# Designing a minibinder against the methyltransferase RsmD

RsmD is a bacterial enzyme that methylates guanine 966 of 16S ribosomal RNA. Our target comes from Eubacteriales, and the sequence may cover just one domain of the protein.

Target sequence: MPRVVSGKYRGTHLAAPKGENTRPTSDKVKEALFSIIQTRTPDARFLDLFAGSGQMGIEALSRGASEAFFVEYRGEASALIRDNIRKVHAERDAKVISADISSALRRLGEENRKFDLIFLDPPYAETEKQWSKTADLIGRYGLLEKGGMVIIEHSSDVDLQKNVINLTLTRRCKYGLTLLTFFTDRTILGE

The starting design is a 63-residue minibinder that meets it with two helices.

Starting sequence: GNITVAEVPRGDSPEAIEVRETTLLFIDAAASTDDPEDSARHQRRARQAAAVLTAIIRRDEAQ

Computed backbone of the complex, before any changes:
């Protein structure tokens, strides 16, 4: 059962989708991620893709993100995300999009939404396909804020390409069999 | 009020350098938008990052 690790909701247990294929990110990996992005999380707009229980977006809200959007295709899972948001009383700062990635990202682009932090946790078997597709759509729809960051959680057996359209790999962090890979906009800092 | 580049402290450690760059990024983002709410949001982010930076510098000086 996932748990909020830190911030204003710390200690809250979150409902998770049933089944063996829904394994939550470990507390260690979550602590490590949010330690790395600690200066970027306050007042950030956070996008949680392949959101599952919504634990990553909720953790971001707990640590001071101003809003979080959750994309989850599976109806049961998206309903659980809504329940978890309600449990922590974050309804005003959280939005759930029950749609596939392509439809959700197009809608966000049409609404002129931009995000400071975009997190992906696709099924491990689909990492490379989903990363390639999602990175393209983020660029196409202009979803990454100036100086924003895209983070993907994946198996340590997968090595993602350094050069993806409009995104540059800046950091890789290994935690056992899990990798966190970080990308930022190539035009950052006006260099 | 708004934080300016001149008010952002400098430190020598890799962590201090990185947080300073992030703070300057937020100041630039605040100046680059014509939406007052977005500008205010990025200014809040800059002030919060600058506070973290100050704490890092103090920690580093304490050795």
């Amino acid at each position: 059962m996932p748990r909020v690790v830190s911030g204003k909701y710390r200690g809250t247990h979150l409902a998770a989708p049933k089944g063996e294929n829904t394994r939550p990110t470990s507390d260690k990996v979550k602590e490590a991620l949010f330690s790395i992005i600690q200066t970027r999380t306050p007042d950030a707009r956070f996008l949680d893709l392949f959101a599952g229980s919504g634990q990553m977006g909720i953790e971001a809200l707990s640590r001071g993100a101003s809003e979080a959007f959750f994309v989850e295709y599976r109806g049961e899972a998206s309903a659980l995300i809504r329940d978890n948001i309600r449990k922590v009383h974050a309804e005003r700062d959280a939005k759930v999009i029950s749609a596939d990635i392509s439809s959700a990202l197009r809608r966000l682009g049409e609404e002129n939404r931009k995000f400071d932090l975009i997190f992906l946790d696709p099924p491990y078997a689909e990492t490379e396909k989903q990363w390639s597709k999602t990175a393209d759509l983020i660029g196409r729809y202009g979803l990454l804020e100036k100086g924003g960051m895209v983070i993907i959680e994946h198996s340590s057996d997968v090595d993602l390409q350094k050069n993806v359209i409009n995104l540059t790999l800046t950091r890789r962090c290994k935690y056992g069999l899990t990798l966190l890979t970080f990308f930022t906009d190539r035009t950052i800092l006006g260099e | 009020g708004n934080i300016t580049v001149a008010e952002v402290p400098r430190g020598d450690s890799p962590e201090a350098i990185e947080v300073r760059e992030t703070t300057l990024l937020f100041i630039d983002a605040a100046a680059s938008t014509d939406d007052p709410e977005d500008s205010a949001r990025h200014q809040r982010r800059a002030r919060q990052a600058a506070a973290v930076l100050t704490a890092i510098i103090r920690r580093d000086e304490a050795q």

The site on the target includes a helical stretch (Q38, T39, R40), the loop after it (P42, D43, A44), and nearby R45 and D116. It extends across E145, K146 and G147 to R171 and the C-terminal R186, I188 and L189. Every structure and binding outcome here is computed, and none is measured.

Each step modifies the baseline, meaning the best design so far, and is compared with it.

## Step 1: R41D

Binder R41, on helix 2, forms a salt bridge with target D116, hydrogen-bonds to the backbone of D43 and lies against the target's R45. In our computational screen, R41D is predicted to weaken binding sharply.

The variant cannot be placed reliably on the target. Reversing the charge beside two target aspartates probably turns attraction into repulsion.

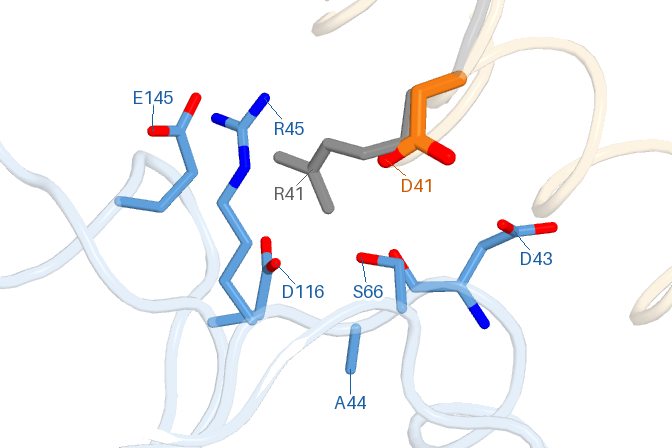
R41D laid onto the earlier pose near target D43, R45 and D116, with the old side chain gray, the new one orange and target residues blue. These views use one predicted model apiece and draw its polar contacts as dashes; the text counts only contacts that most of the models share.

## Step 2: S32N and R41F

Binder S32 only grazes target K146, while R41 engages D43 and D116. With S32N and R41F, predicted binding comes out far weaker than for the baseline.

No dependable pose emerges. Phenylalanine has bulk but neither charge nor hydrogen-bond donors, so losing arginine is a plausible cause, although S32N may contribute.

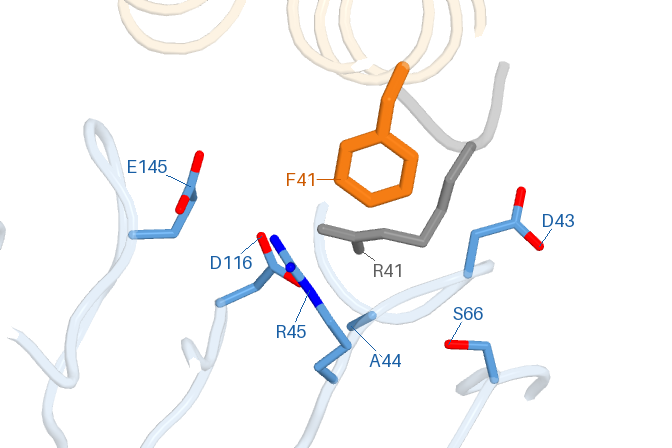
R41F with target D43, R45 and D116.

## Step 3: H42K

Binder H42 rests against target E145 and hydrogen-bonds to it. The predicted outcome of H42K is a large loss of binding.

Lysine might seem a natural partner for glutamate, yet the model finds no convincing placement. The compact ring may fit where a long, flexible side chain does not, though the contacts cannot settle this.

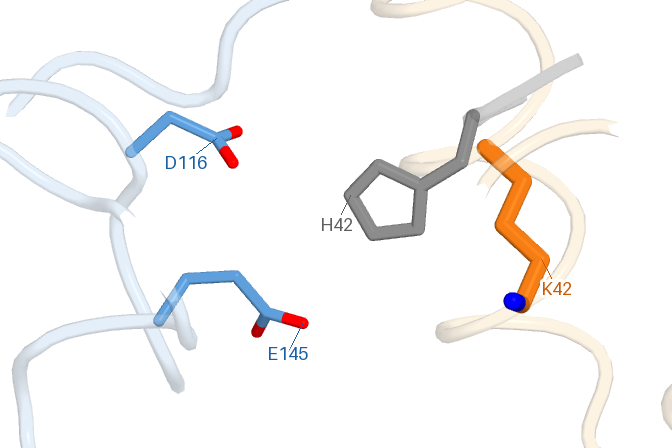
H42K laid onto the earlier pose beside target D116 and E145.

## Step 4: A29V

Binder A29, on helix 1, makes no lasting contact with the target. Swapping in A29V is expected to yield a stronger binder.

Valine reaches target K146. Much of a lysine side chain is hydrocarbon, and the two added methyl groups probably fill a gap against it. A29V joins the baseline.

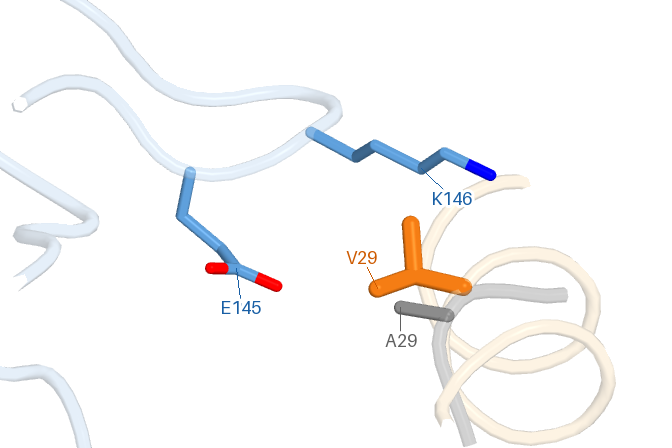
A29V beside target E145 and K146.

## Step 5: F26Q

The ring of binder F26 lies against target R40. The F26Q substitution greatly reduces predicted affinity.

Glutamine holds no consistent contact. An aromatic face can cover arginine's hydrocarbon stem or attract its charged tip, and a flexible amide is probably a poor replacement in either role.

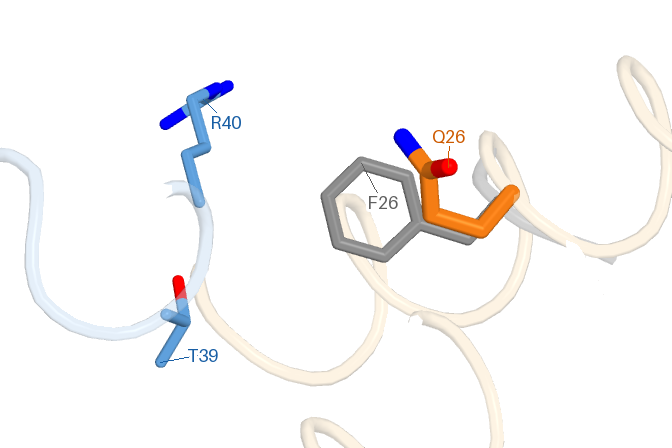
F26Q near target T39 and R40.

## Step 6: L25Q and R45Y

Binder L25 touches target G147 and I188. The binder's R45 pairs with target D116, hydrogen-bonds to the backbone of R40 and contacts D43 and A44. Together, L25Q and R45Y are predicted to weaken binding severely.

The pose becomes uncertain. One substitution puts a polar group on a greasy patch and the other removes a salt bridge, so either could be responsible.

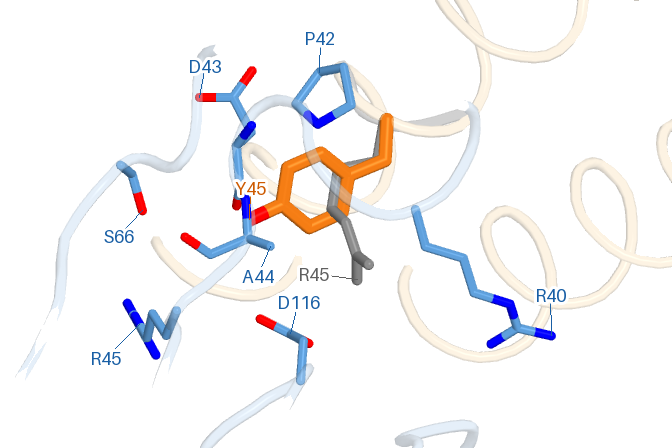
R45Y laid onto the earlier pose among target R40, D43, A44 and D116.

## Step 7: V29Y and S32N

Binder V29 sits against target K146, which S32 just brushes. With V29Y and S32N, modelled binding comes out much weaker than for the baseline.

Tyrosine touches target K146, G147 and I188, but binder L25 loses G147, and N32 remains marginal. The large ring may crowd its neighbor, though its effect cannot be separated from that of S32N. Touching more of the target does not guarantee a better fit.

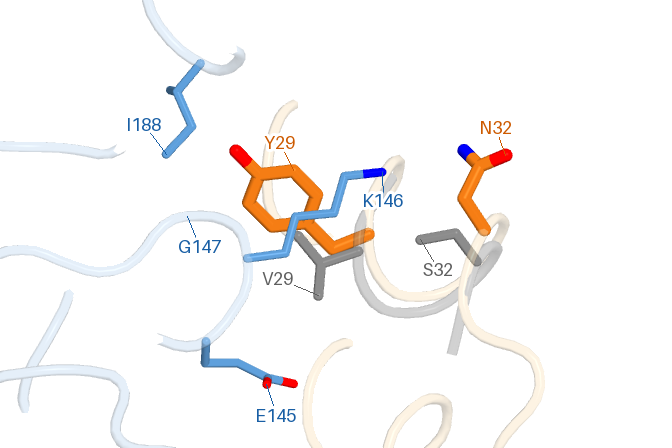
V29Y and S32N near target E145, K146, G147 and I188.

## Step 8: E18D and V52E

Binder E18 forms a salt bridge with target R171, and V52 leans on T39. The computed outcome of E18D with V52E is a loss of binding.

Aspartate, one carbon shorter, no longer reaches R171. E52 hydrogen-bonds to target Q38 and T39, while binder T22 takes over from V19 against T39. The new bonds may not repay the lost salt bridge and the cost of pulling a charge out of water.

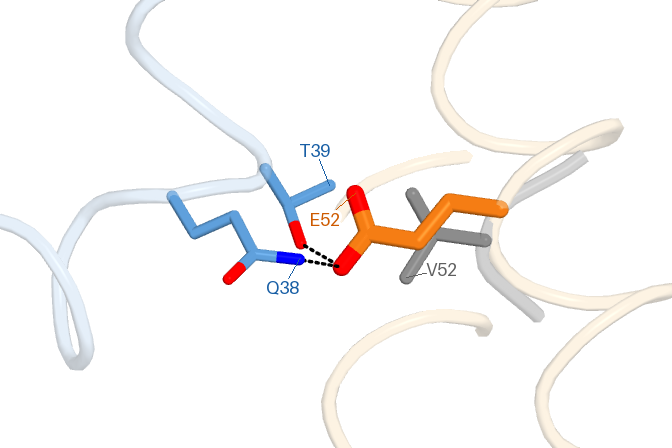
V52E beside target Q38 and T39.

## Step 9: Q48R

Binder Q48 contacts target P42 and hydrogen-bonds to D43. Swapping in Q48R is predicted to leave an about equally good binder.

Arginine keeps P42 and forms a salt bridge with D43. That aspartate already has several binder arginines around it, so another may add little. The baseline keeps Q48.

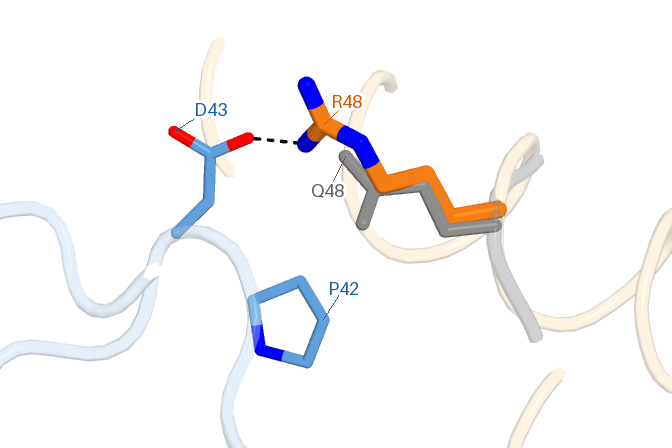
Q48R with target P42 and D43.

## Step 10: R44Y and R45S

Binder R44 and R45 form salt bridges with target D43 and D116, respectively. The R44Y and R45S substitutions together reduce predicted affinity dramatically.

Neither new residue keeps hold of the target, and the binder adopts a different pose. This suggests that the arginines, singly or jointly, position helix 2.

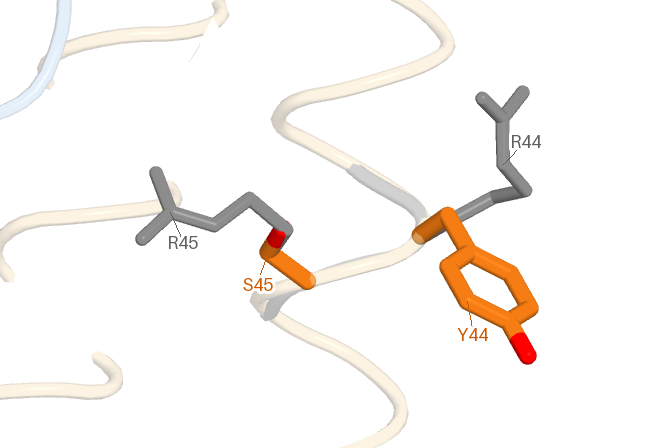
R44Y and R45S, with the old binder laid onto the new pose and no target residue close enough to draw.

## Step 11: R44H and V52A

Binder R44 pairs with target D43, and V52 covers T39. In the screen, R44H with V52A is predicted to weaken binding greatly.

Histidine, shorter and mostly uncharged, scarcely reaches D43. Alanine loses T39, as does binder V19. Giving up both a salt bridge and nonpolar contact probably explains the drop.

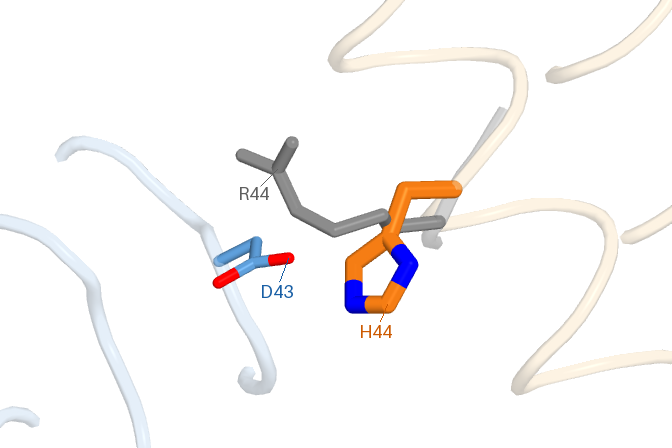
R44H beside target D43.

## Step 12: S32D and H42S

Binder S32 skims target K146, and in this baseline H42 only lightly touches D116 and E145. With S32D and H42S, predicted binding comes out weaker than for the baseline.

D32 gains a salt bridge to K146, while S42 has no stable partner. An exposed ion pair may be worth little, and histidine may matter more than its light contacts suggest, which would also fit H42K.

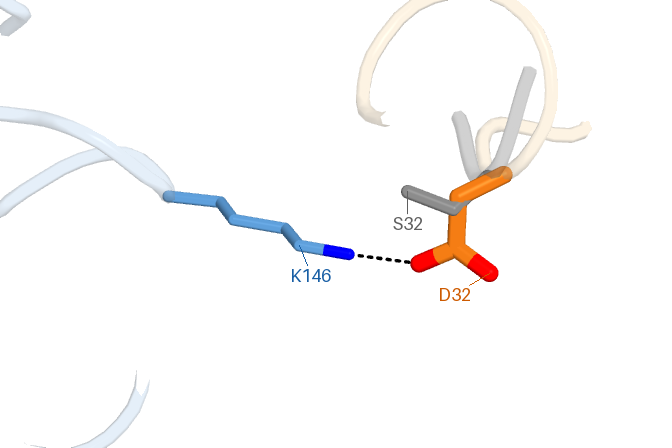
S32D beside target K146.

## Step 13: R44Q and V52A

This step revisits the binder's R44 salt bridge with target D43 and its V52 contact with T39. The modelled outcome of R44Q with V52A is a steep loss of binding.

No trustworthy pose is found. Neutral glutamine cannot replace the charge, but V52A is shared with step 11 and could account for much of both results.

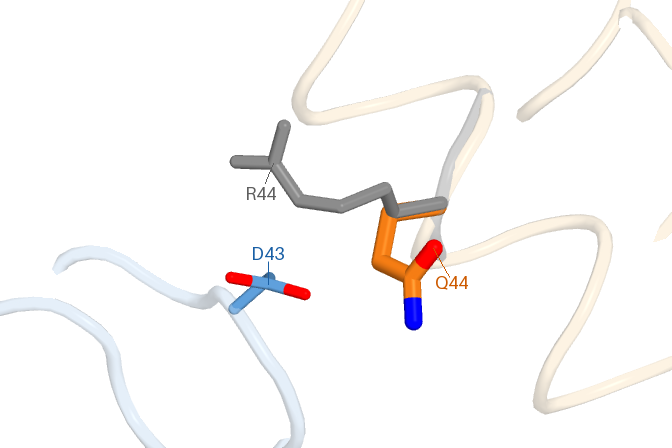
R44Q laid onto the earlier pose beside target D43.

## Step 14: T22I and T33S

Binder T22 lies against target R40, and T33, in the connecting loop, grazes E145. Swapping in T22I and T33S is expected to leave binding about as strong as before.

Isoleucine touches both target T39 and R40, and binder H42 gains a hydrogen bond to D116. However, binder V19 loses T39 and S33 loses its faint contact. Gains and losses may simply cancel, and neither substitution is kept.

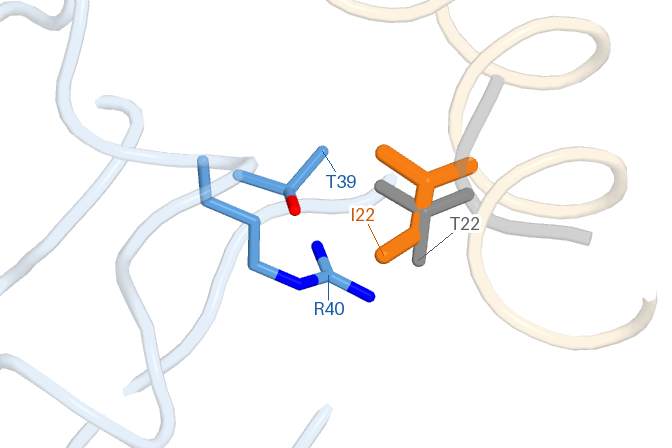
T22I with target T39 and R40.

## Step 15: D28Q and Q48Y

In this baseline, binder D28 has only a glancing contact with target I188, while Q48 touches P42 and hydrogen-bonds to D43. The D28Q and Q48Y substitutions together enhance predicted affinity.

Q28 settles against I188 and hydrogen-bonds to its backbone. Y48 gives up the bond to D43 but spans T39 and P42, and aromatic rings often sit well on proline. Binder L25 also gains target L189, and V29 gains I188. Broader packing along both helices probably helps, though neither substitution is tested alone. Both enter the baseline.

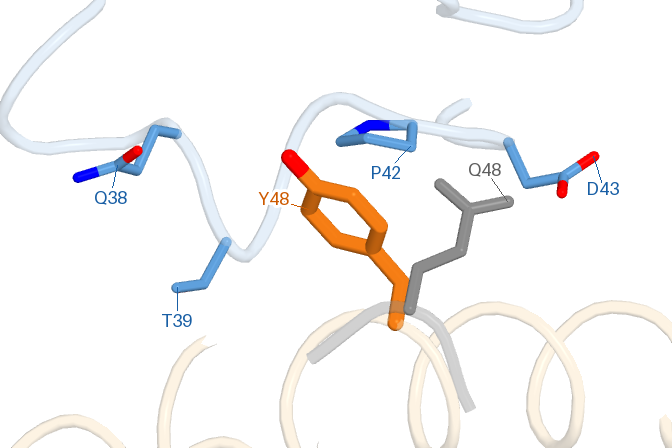
Q48Y among target Q38, T39, P42 and D43.

## Step 16: L25V and S32I

Binder L25 now contacts target G147 and L189, while S32 hardly touches K146 and I188. In the screen, L25V with S32I is predicted to strengthen binding.

V25 nestles against I188 and L189, and I32 rests on K146. Binder E21 gains target L189 and V29 gains E145, although Q28 loses its backbone hydrogen bond. A smaller residue at 25 and a larger nonpolar one at 32 may together seat helix 1 more snugly. Both are kept.

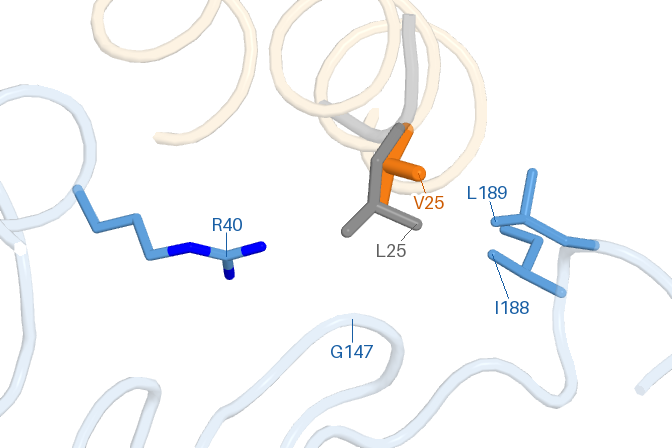
L25V near target R40, G147, I188 and L189.

## What this target wants

The best design carries L25V, D28Q, A29V, S32I and Q48Y. It is predicted to bind far better than the starting design, with a confidently modelled interface.

Final sequence: GNITVAEVPRGDSPEAIEVRETTLVFIQVAAITDDPEDSARHQRRARYAAAVLTAIIRRDEAQ

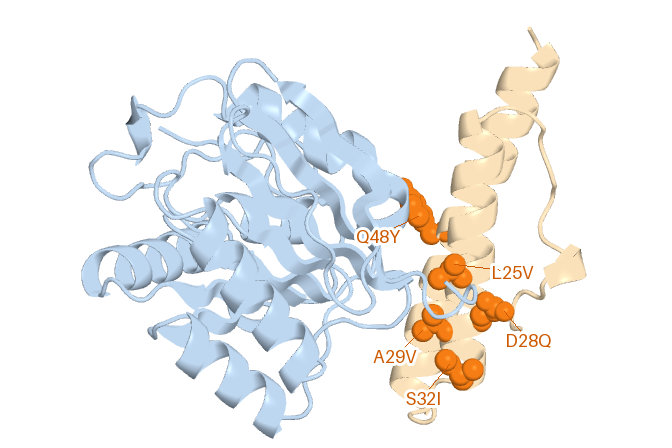
The final complex, with the target pale blue, the binder pale orange and side chains that differ from the start as orange spheres.

On helix 2, the predictions favor keeping binder R41, R44 and R45 against target D43 and D116, with H42 beside E145. Binder Y48 and V52 add packing over target T39 and P42.

On helix 1, they favor aromatic F26 against target R40 and modest aliphatic side chains elsewhere: V25 at target I188 and L189, and V29 and I32 along K146. Neutral binder Q28 covers target I188, while glutamates at binder 18 and 21 reach target R171 and R186.

The predictions argue against removing the helix 2 arginines, replacing H42 or putting glutamine at 26. Paired substitutions also warn, less conclusively, against a polar residue at 25, a bulky ring at 29, a shorter acid at 18, and alanine or glutamate at 52. Extra salt bridges bring no evident benefit here, and the predicted gains all accompany added packing around an intact set of arginines.